The target is ubiquitin, with this sequence: MYINITVDLSRYQRKTLDLRVSDRQPVKQLIRTVWTIAGIQKAPRSGYWVRVENKEQMIRGFDILGDKRISDGDKLTVL

The starting binder is an antibody Fv, numbered sequentially along each chain: VH: QITLKESGPTLVKPTQTLTLTCTFSGFSVDEEGVEASWIRQPPGKALEWLASIAWSDTQIYNPSLKSRLTVTKDTSKNQVVLTMTNMDPVDTATYYCARAFGGAFAYWGQGTLVTVSS VL: DIQMTQSPSSLSTSVGDRVTITCRASQDIDDSLAWYQQKPGKAPKLLIYDATSLHSGVASRFSGSGSGTDFTFTISSLQPEDVATYFCQQYFTGRSTFGQGTKLEIK

Co-folded model of the target and the binder:
Amino acid sequence: MYINITVDLSRYQRKTLDLRVSDRQPVKQLIRTVWTIAGIQKAPRSGYWVRVENKEQMIRGFDILGDKRISDGDKLTVL
Amino acid sequence: QITLKESGPTLVKPTQTLTLTCTFSGFSVDEEGVEASWIRQPPGKALEWLASIAWSDTQIYNPSLKSRLTVTKDTSKNQVVLTMTNMDPVDTATYYCARAFGGAFAYWGQGTLVTVSS
Amino acid sequence: DIQMTQSPSSLSTSVGDRVTITCRASQDIDDSLAWYQQKPGKAPKLLIYDATSLHSGVASRFSGSGSGTDFTFTISSLQPEDVATYFCQQYFTGRSTFGQGTKLEIK
């Protein structure tokens, strides 16, 4: 299913993105999509870790968004 | 400079519990994104991943060995500790600690040979 | 568990030759695959991660390709210092498994 999320890229000096994505994709794929959109050339500093700010939850590259209960309105910070 | 060093006994008798310690230098085990892993290699054989512990305290175990393994983190000493129960001669191997980046192991300790025999 | 089948098990070739080693995964692992070099008595050294990305400080003669289930590691021009065992690692689920290795020798 598709979900609307906010991706905070402030640690990489980029604007926050509002995205509609499949919740069946892994975090690693989400980050690659975001890197392409934001034009970030350097690798993620933490190796594909994401903080779900509104849920106090950590997820990582191999986690599937829907399996970790990521849903509409979630705010994700790439670490 | 990032370094990892394994320490612990080199000889263990069958049925005993093995405790190995990995000491980290050049970074903290609690730093964001850090994942430490234990991997072993029997002489002349393939590597086998044992367990991992992340900066978030999430632990993952090799399912075939899960009942025998515990991995813990001691932040004050900057160490990760592996405990493996009921050792058997087939567990004779070089034991490595390693640090993952995105799942790949970019940094390795020198390894320590653990021999299990009577 | 995801099994990694690596071939060949050993390879003997000449300095300057192209070397090709393959790994096959028992299921789709996307690009979650790394290649390592290991010399006798030493810890493994990471060469390639995410199937195709060269790790920092690794010579450009090393490369990786593939995704899904079939992966290839290439040395474009074999050097004397490349004598080692090479193996792959999958990390698709965080429960890593390794190929059995390819022993590379020079004729």
């Amino acid at each position: 299913m598709y979900i609307n999320i906010t991706v905070d890229l402030s640690r990489y000096q980029r604007k926050t993105l509002d995205l509609r994505v499949s919740d069946r994709q892994p975090v690693k794929q989400l980050i690659r999509t975001v890197w392409t959109i934001a034009g970030i050339q350097k690798a993620p500093r933490s190796g594909y870790w994401v903080r779900v700010e509104n849920k106090e939850q950590m997820i990582r590259g191999f986690d599937i968004l829907g399996d970790k209960r990521i849903s509409d309105g979630d705010k994700l910070t790439v670490l | 400079q990032i370094t990892l060093k394994e320490s612990g006994p080199t000889l263990v008798k069958p049925t005993q519990t093995l405790t190995l310690t990995c000491t980290f230098s050049g970074f903290s085990v609690d730093e964001e994104g850090v994942e430490a892993s234990w991997i072993r290699q029997p002489p002349g054989k393939a590597l086998e991943w044992l367990a991992s512990i992340a900066w978030s305290d999430t632990q993952i175990y090799n399912p075939s060995l899960k009942s025998r393994l515990t991995v813990t983190k001691d932040t004050s000493k900057n160490q990760v500790v592996l405990t493996m129960t009921n050792m058997d001669p087939v567990d004779t191997a070089t034991y490595y600690c390693a640090r993952a980046f995105g799942g790949a192991f970019a940094y390795w300790g020198q390894g320590t040979l653990v021999t299990v025999s009577s | 568990d995801i099994q990694m089948t690596q071939s060949p098990s050993s390879l003997s070739t000449s300095v300057g030759d192209r070397v090709t080693i393959t790994c096959r995964a028992s299921q789709d692992i996307d690009d979650s695959l790394a290649w390592y070099q290991q010399k006798p008595g030493k810890a493994p050294k990471l060469l390639i991660y995410d199937a195709t990305s060269l790790h920092s400080g690794v010579a450009s003669r090393f490369s990786g390709s593939g995704s899904g289930t079939d992966f290839t590691f290439t040395i474009s021009s074999l050097q004397p210092e490349d004598v080692a065992t090479y193996f792959c690692q999958q990390y698709f689920t965080g429960r890593s498994t390794f190929g059995q290795g390819t022993k590379l020798e020079i004729k």

Every structure and binding outcome here is a computed prediction, not a measurement.

Q: What do light-chain Ser32→Tyr in CDR-L1 and Thr93→Phe in CDR-L3 do together?

A: Predicted binding is greatly reduced, so the starting design remains the incumbent, the best so far and the base for the next variant. Ser32 hydrogen-bonds to target Lys28, and Thr93 grazes target Phe62. The variant cannot be placed reliably on the target, so no new contacts explain the drop.

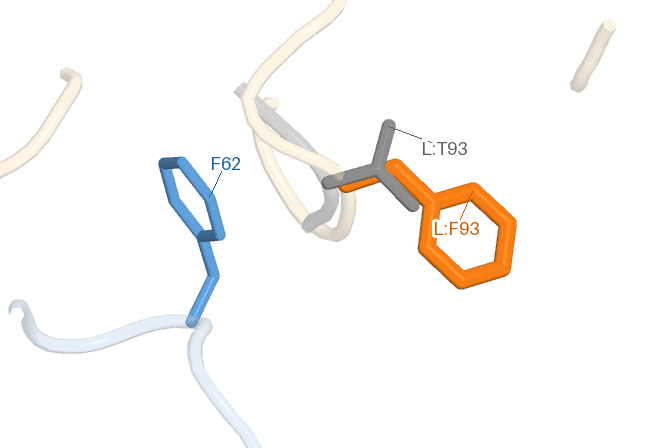
Light-chain Thr93→Phe is overlaid on the earlier pose near target Phe62, with the old side chain gray, the new one orange and the target blue. These views use one predicted model apiece and draw its polar contacts as dashes; the text counts only contacts that most of the models share.

Q: How does heavy-chain Trp55→Phe in CDR-H2 fare?

A: Computed binding goes up, and the substitution is kept. The tryptophan lies against target Trp49, Met58 and Leu79, while the phenylalanine retains the first two. A smaller ring may fit this hydrophobic patch more comfortably, though the contacts alone do not explain the gain.

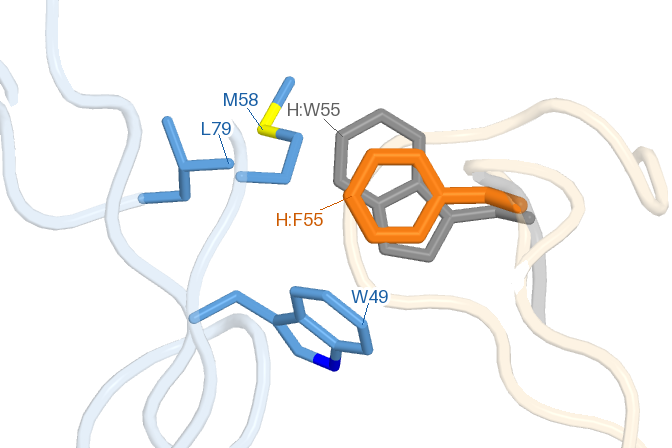
Heavy-chain Trp55→Phe is shown with target Trp49, Met58 and Leu79.

Q: What follows from heavy-chain Gly102→Phe and Gly103→Asp in CDR-H3?

A: The variant ranks higher and becomes the incumbent. The glycines offered little contact. Now Phe102 rests on target Pro44, Gly47 and Tyr48, while Asp103 forms a salt bridge with target Arg60, packs against Gly61 and Phe62, and hydrogen-bonds to the Phe62 backbone. Heavy-chain Ile60 loses its contact with target Phe62, but the added packing and charge pairing probably outweigh that. Neither substitution can be credited alone.

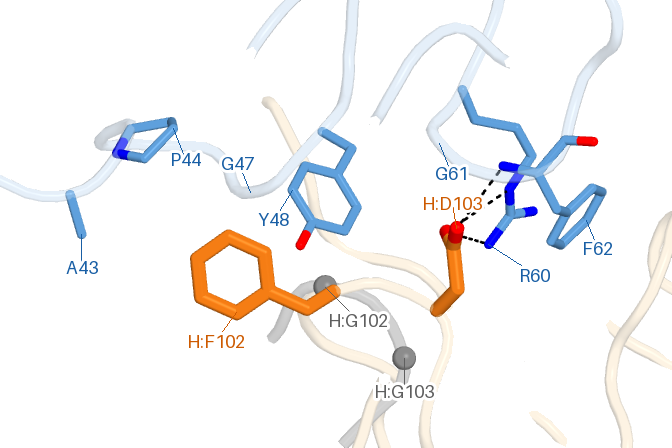
Heavy-chain Gly102→Phe and Gly103→Asp are shown with target Pro44, Tyr48, Arg60 and Phe62.

Q: What about heavy-chain Phe101→Lys in CDR-H3 with light-chain Tyr91→Met in CDR-L3?

A: The predicted effect is strongly negative, and both are discarded. Lys101 keeps the contact with target Gly47 and adds Ser46 and the Arg45 backbone, while light-chain position 91 stays marginal. However, heavy-chain Asp103 switches its salt bridge from target Arg60 to Lys28, and heavy-chain Phe102 shifts from target Pro44 to Ala43, suggesting a costly loop rearrangement.

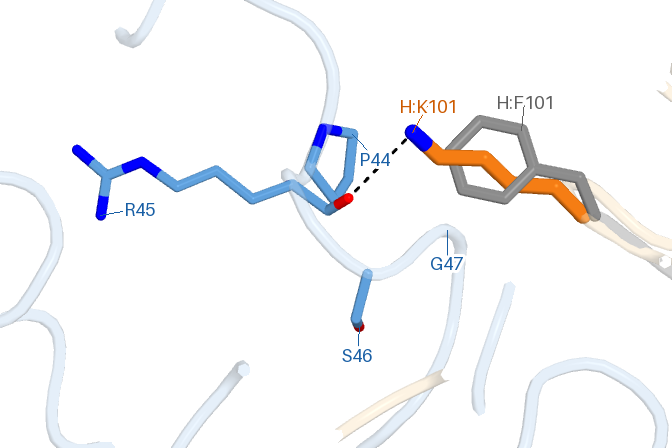
Heavy-chain Phe101→Lys is shown with target Arg45, Ser46 and Gly47.

Q: How does light-chain Gly94→Glu in CDR-L3 compare?

A: Predicted binding is essentially unchanged, so Gly94 stays. Glutamate makes fuller contact with target Phe62, but heavy-chain Asp103 loses its hydrogen bond to that residue's backbone and CDR-H3 gives up some packing. These changes may cancel.

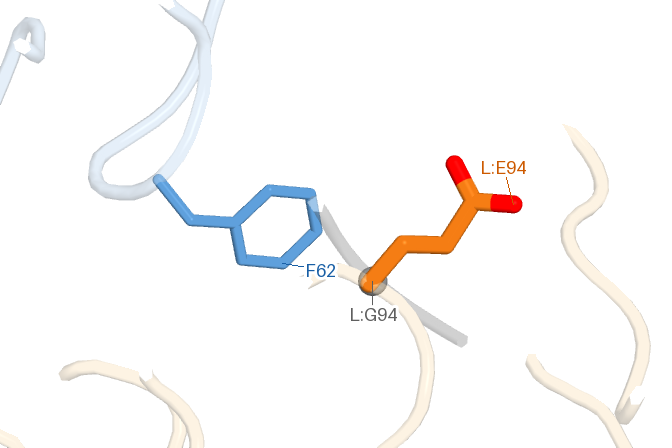
Light-chain Gly94→Glu is shown with target Phe62.

Q: What happens with heavy-chain Phe102→Asn in CDR-H3 and light-chain Asp31→Tyr in CDR-L1?

A: Computed binding goes down sharply, and the incumbent stands. Of the phenylalanine's three target partners, Asn102 keeps only Tyr48. Tyr31 touches target Lys28 and Arg32 but cannot reproduce the aspartate's salt bridges to them. Lost packing and lost charge could both contribute.

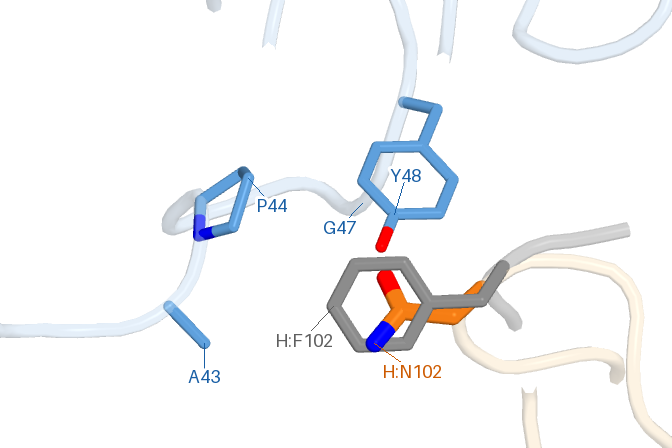
Heavy-chain Phe102→Asn is shown with target Pro44, Gly47 and Tyr48.

Q: How do light-chain Ser32→Asp in CDR-L1 and Gly94→Met in CDR-L3 perform?

A: This pair ranks far lower and is dropped. In the incumbent, Ser32 hydrogen-bonds to target Lys28 and Gly94 skims target Phe62. The variant's placement is too uncertain to show what replaces those contacts.

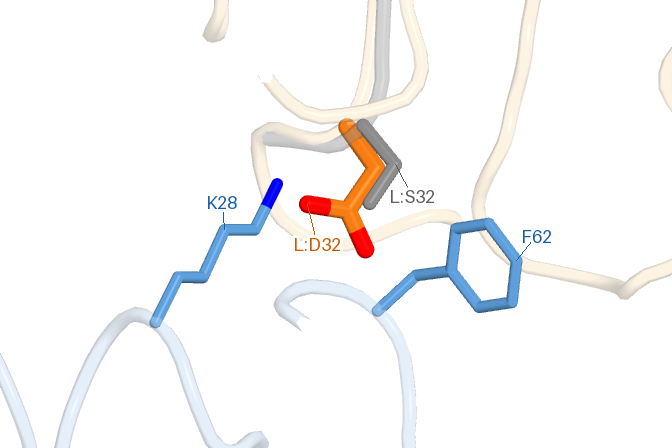
Light-chain Ser32→Asp is overlaid on the earlier pose near target Lys28 and Phe62.

Q: What if light-chain Ser32→Asp comes with His55→Tyr in CDR-L2?

A: Predicted binding is reduced, and neither is kept. Asp32 turns the hydrogen bond with target Lys28 into a salt bridge, while light-chain position 55 has no lasting target contact in either form. Heavy-chain Phe101 and Asp103 lose their packing against target Gly47 and Gly61, respectively, which may offset the new charge pair. An extra salt bridge does not guarantee a gain.

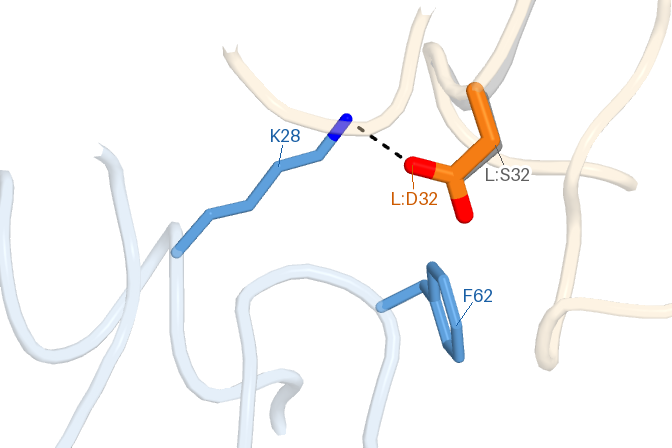
Light-chain Ser32→Asp is shown with target Lys28 and Phe62.

Q: What is the effect of heavy-chain Glu35→Tyr in CDR-H1 plus Phe102→Met in CDR-H3?

A: Computed binding falls a long way, leaving the incumbent in place. Tyr35 packs against target Trp49 and Arg60 and hydrogen-bonds to the arginine, but the glutamate's salt bridge to it is gone. Met102 reaches the same target residues as phenylalanine. The missing charge is a plausible cause, although a flexible methionine may also pack less well than a ring.

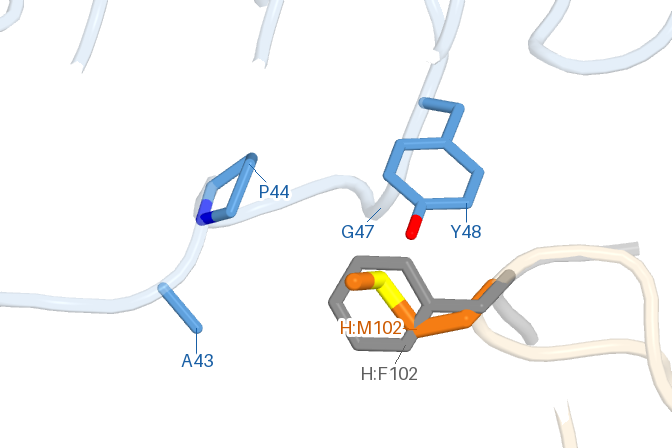
Heavy-chain Phe102→Met is shown with target Pro44, Gly47 and Tyr48.

Q: What does heavy-chain Glu32→Ser in CDR-H1 do?

A: The predicted effect is negative, so Glu32 stays. The glutamate pairs with target Arg11 and Arg51 and leans on Leu79. Serine trades all of this for hydrogen bonds to target Ser46. Since the substitution is made alone, it is good evidence that an acid suits the site beside these arginines.

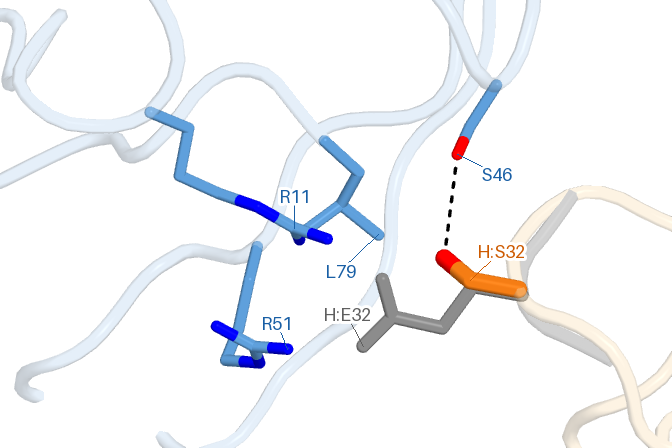
Heavy-chain Glu32→Ser is shown with target Arg11, Ser46, Arg51 and Leu79.

Q: Where does heavy-chain Phe102→Met in CDR-H3 with light-chain Asp50→Gln in CDR-L2 rank?

A: It ranks much lower and is set aside. Gln50 preserves the hydrogen bond to target Tyr48 but loses the salt bridges to Lys28 and Arg32. Met102 here contacts only target Tyr48. A new bridge from light-chain Asp30 to target Arg32 apparently cannot compensate.

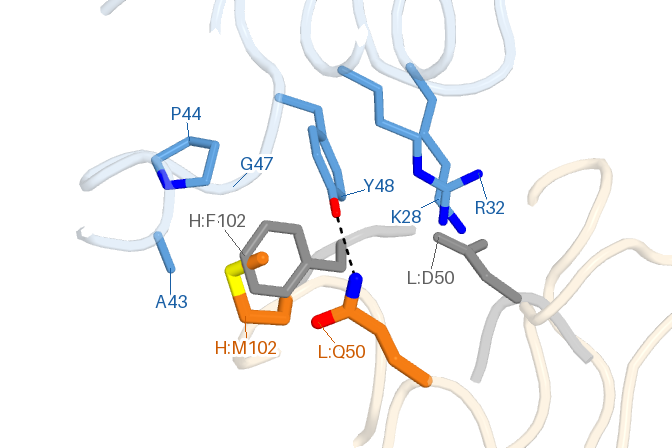
Heavy-chain Phe102→Met and light-chain Asp50→Gln are shown with target Lys28, Arg32, Pro44 and Tyr48.

Q: How do heavy-chain Glu32→Arg in CDR-H1 and Phe102→Ile in CDR-H3 fare?

A: Predicted binding is much reduced, and the incumbent holds. Arg32 replaces the glutamate's salt bridges with a positive charge near target Arg11, where repulsion is likely. Ile102 keeps target Tyr48 but loses Pro44 and Gly47, so the cost may be shared.

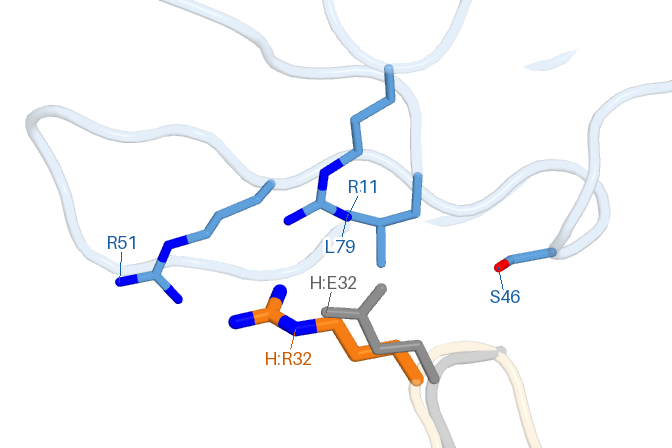
Heavy-chain Glu32→Arg is shown with target Arg11, Arg51 and Leu79.

Q: What comes of heavy-chain Gly33→Thr in CDR-H1?

A: Computed binding stays about level, and Gly33 is retained. Threonine keeps the backbone hydrogen bond to target Trp49 and adds packing against Ser46 and Trp49. Among other shifts, neighbouring heavy-chain Glu32 lets go of target Arg11 and Leu79, so the exchange appears even.

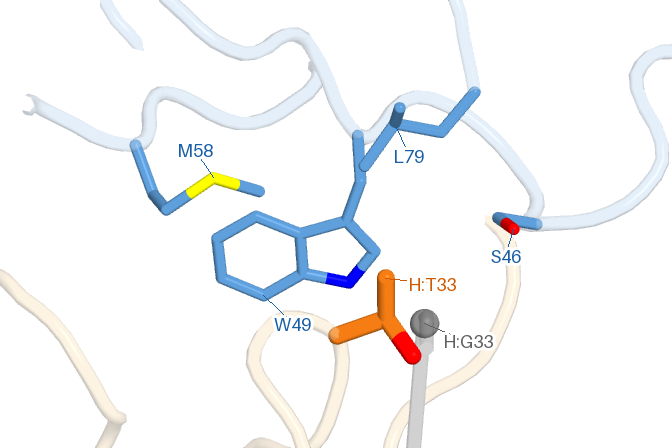
Heavy-chain Gly33→Thr is shown with target Ser46, Trp49, Met58 and Leu79.

Q: What happens with light-chain Ser32→Phe in CDR-L1 and Thr93→Arg in CDR-L3?

A: Predicted binding is improved, and both enter the incumbent. Phe32 gives up the hydrogen bond to target Lys28 and instead lies across Pro26, Lys28, Gly61 and Phe62. Where threonine only brushed target Phe62, Arg93 forms a salt bridge with target Asp67, though it also approaches the target's positive Arg24. The broader packing, the new bridge or both may account for the gain.

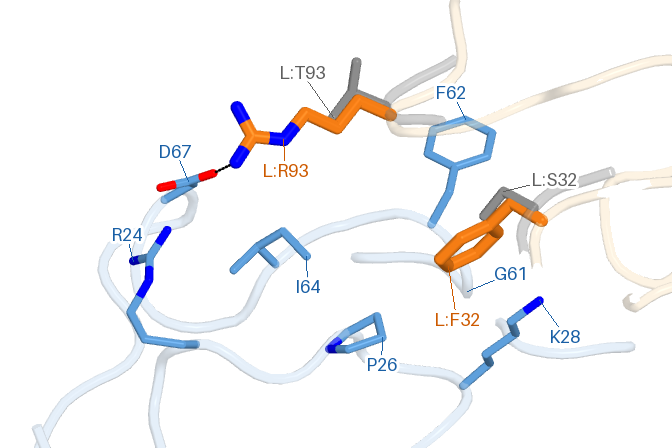
Light-chain Ser32→Phe and Thr93→Arg are shown with target Arg24, Pro26, Lys28, Phe62 and Asp67.

Q: What about heavy-chain Asp103→Leu in CDR-H3 with light-chain Asp50→Glu in CDR-L2?

A: The predicted effect is large and negative, so neither is adopted. Leu103 touches target Tyr48, Arg60, Gly61 and Phe62 but forfeits the Arg60 salt bridge and the hydrogen bond to the Phe62 backbone. Glu50 keeps the aspartate's salt bridges and hydrogen bond, which makes the leucine the likelier cause.

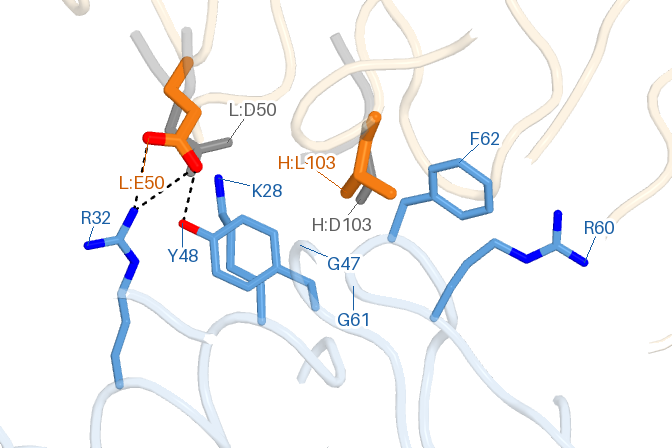
Heavy-chain Asp103→Leu and light-chain Asp50→Glu are shown with target Lys28, Arg32, Tyr48, Arg60 and Phe62.

Q: How does heavy-chain Phe102→Met in CDR-H3 with light-chain Asp50→Phe in CDR-L2 compare?

A: Computed binding goes down steeply, and the incumbent remains. Phe50 still sits against target Lys28 and Tyr48 but has no charge to pair with Lys28 and Arg32. Met102 loses target Pro44, and heavy-chain Asp103 loses its hydrogen bond to the target backbone. Either substitution could be costly.

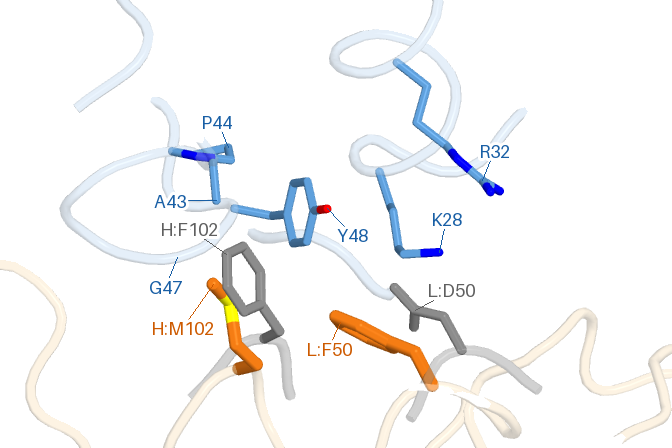
Heavy-chain Phe102→Met and light-chain Asp50→Phe are shown with target Lys28, Arg32, Pro44 and Tyr48.

The best design overall carries heavy-chain Trp55→Phe, Gly102→Phe and Gly103→Asp, with light-chain Ser32→Phe and Thr93→Arg. It ranks far higher than the start, and its interface is predicted with confidence.

Its sequence is: VH: QITLKESGPTLVKPTQTLTLTCTFSGFSVDEEGVEASWIRQPPGKALEWLASIAFSDTQIYNPSLKSRLTVTKDTSKNQVVLTMTNMDPVDTATYYCARAFFDAFAYWGQGTLVTVSS VL: DIQMTQSPSSLSTSVGDRVTITCRASQDIDDFLAWYQQKPGKAPKLLIYDATSLHSGVASRFSGSGSGTDFTFTISSLQPEDVATYFCQQYFRGRSTFGQGTKLEIK

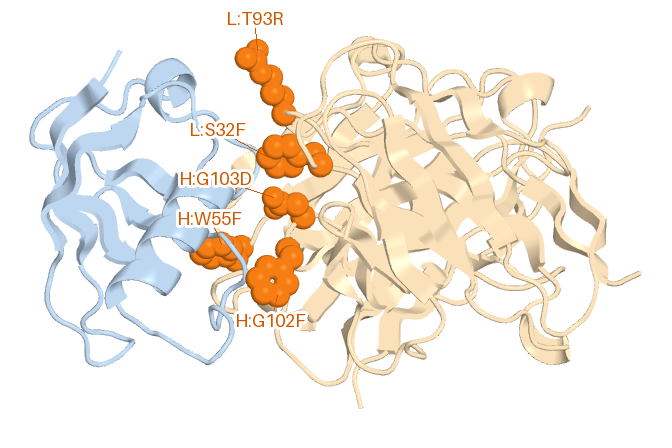
The final complex is shown with the target pale blue, the binder pale orange and the substituted side chains as orange spheres.

The predictions favor acids facing this target's basic residues: heavy-chain Glu32 at target Arg11 and Arg51, heavy-chain Glu35 and Asp103 at target Arg60, and light-chain Asp31 and Asp50 at target Lys28 and Arg32. Every variant that removes one of these charges ranks lower, although only heavy-chain Glu32 is tested alone. Light-chain Arg93 supplies the reverse pairing, with target Asp67.

They also favor phenylalanine for packing: heavy-chain position 55 against target Trp49 and Met58 (and Leu79 in the final model), heavy-chain 102 against target Pro44, Gly47 and Tyr48, and light-chain 32 against target Pro26, Lys28, Gly61 and Phe62. They disfavor a positive charge beside target Arg11 and non-aromatic replacements for heavy-chain Phe102, though both lessons come from paired substitutions. New contacts are not predicted to help when they come at the cost of established salt bridges or the hold of CDR-H3 on the target.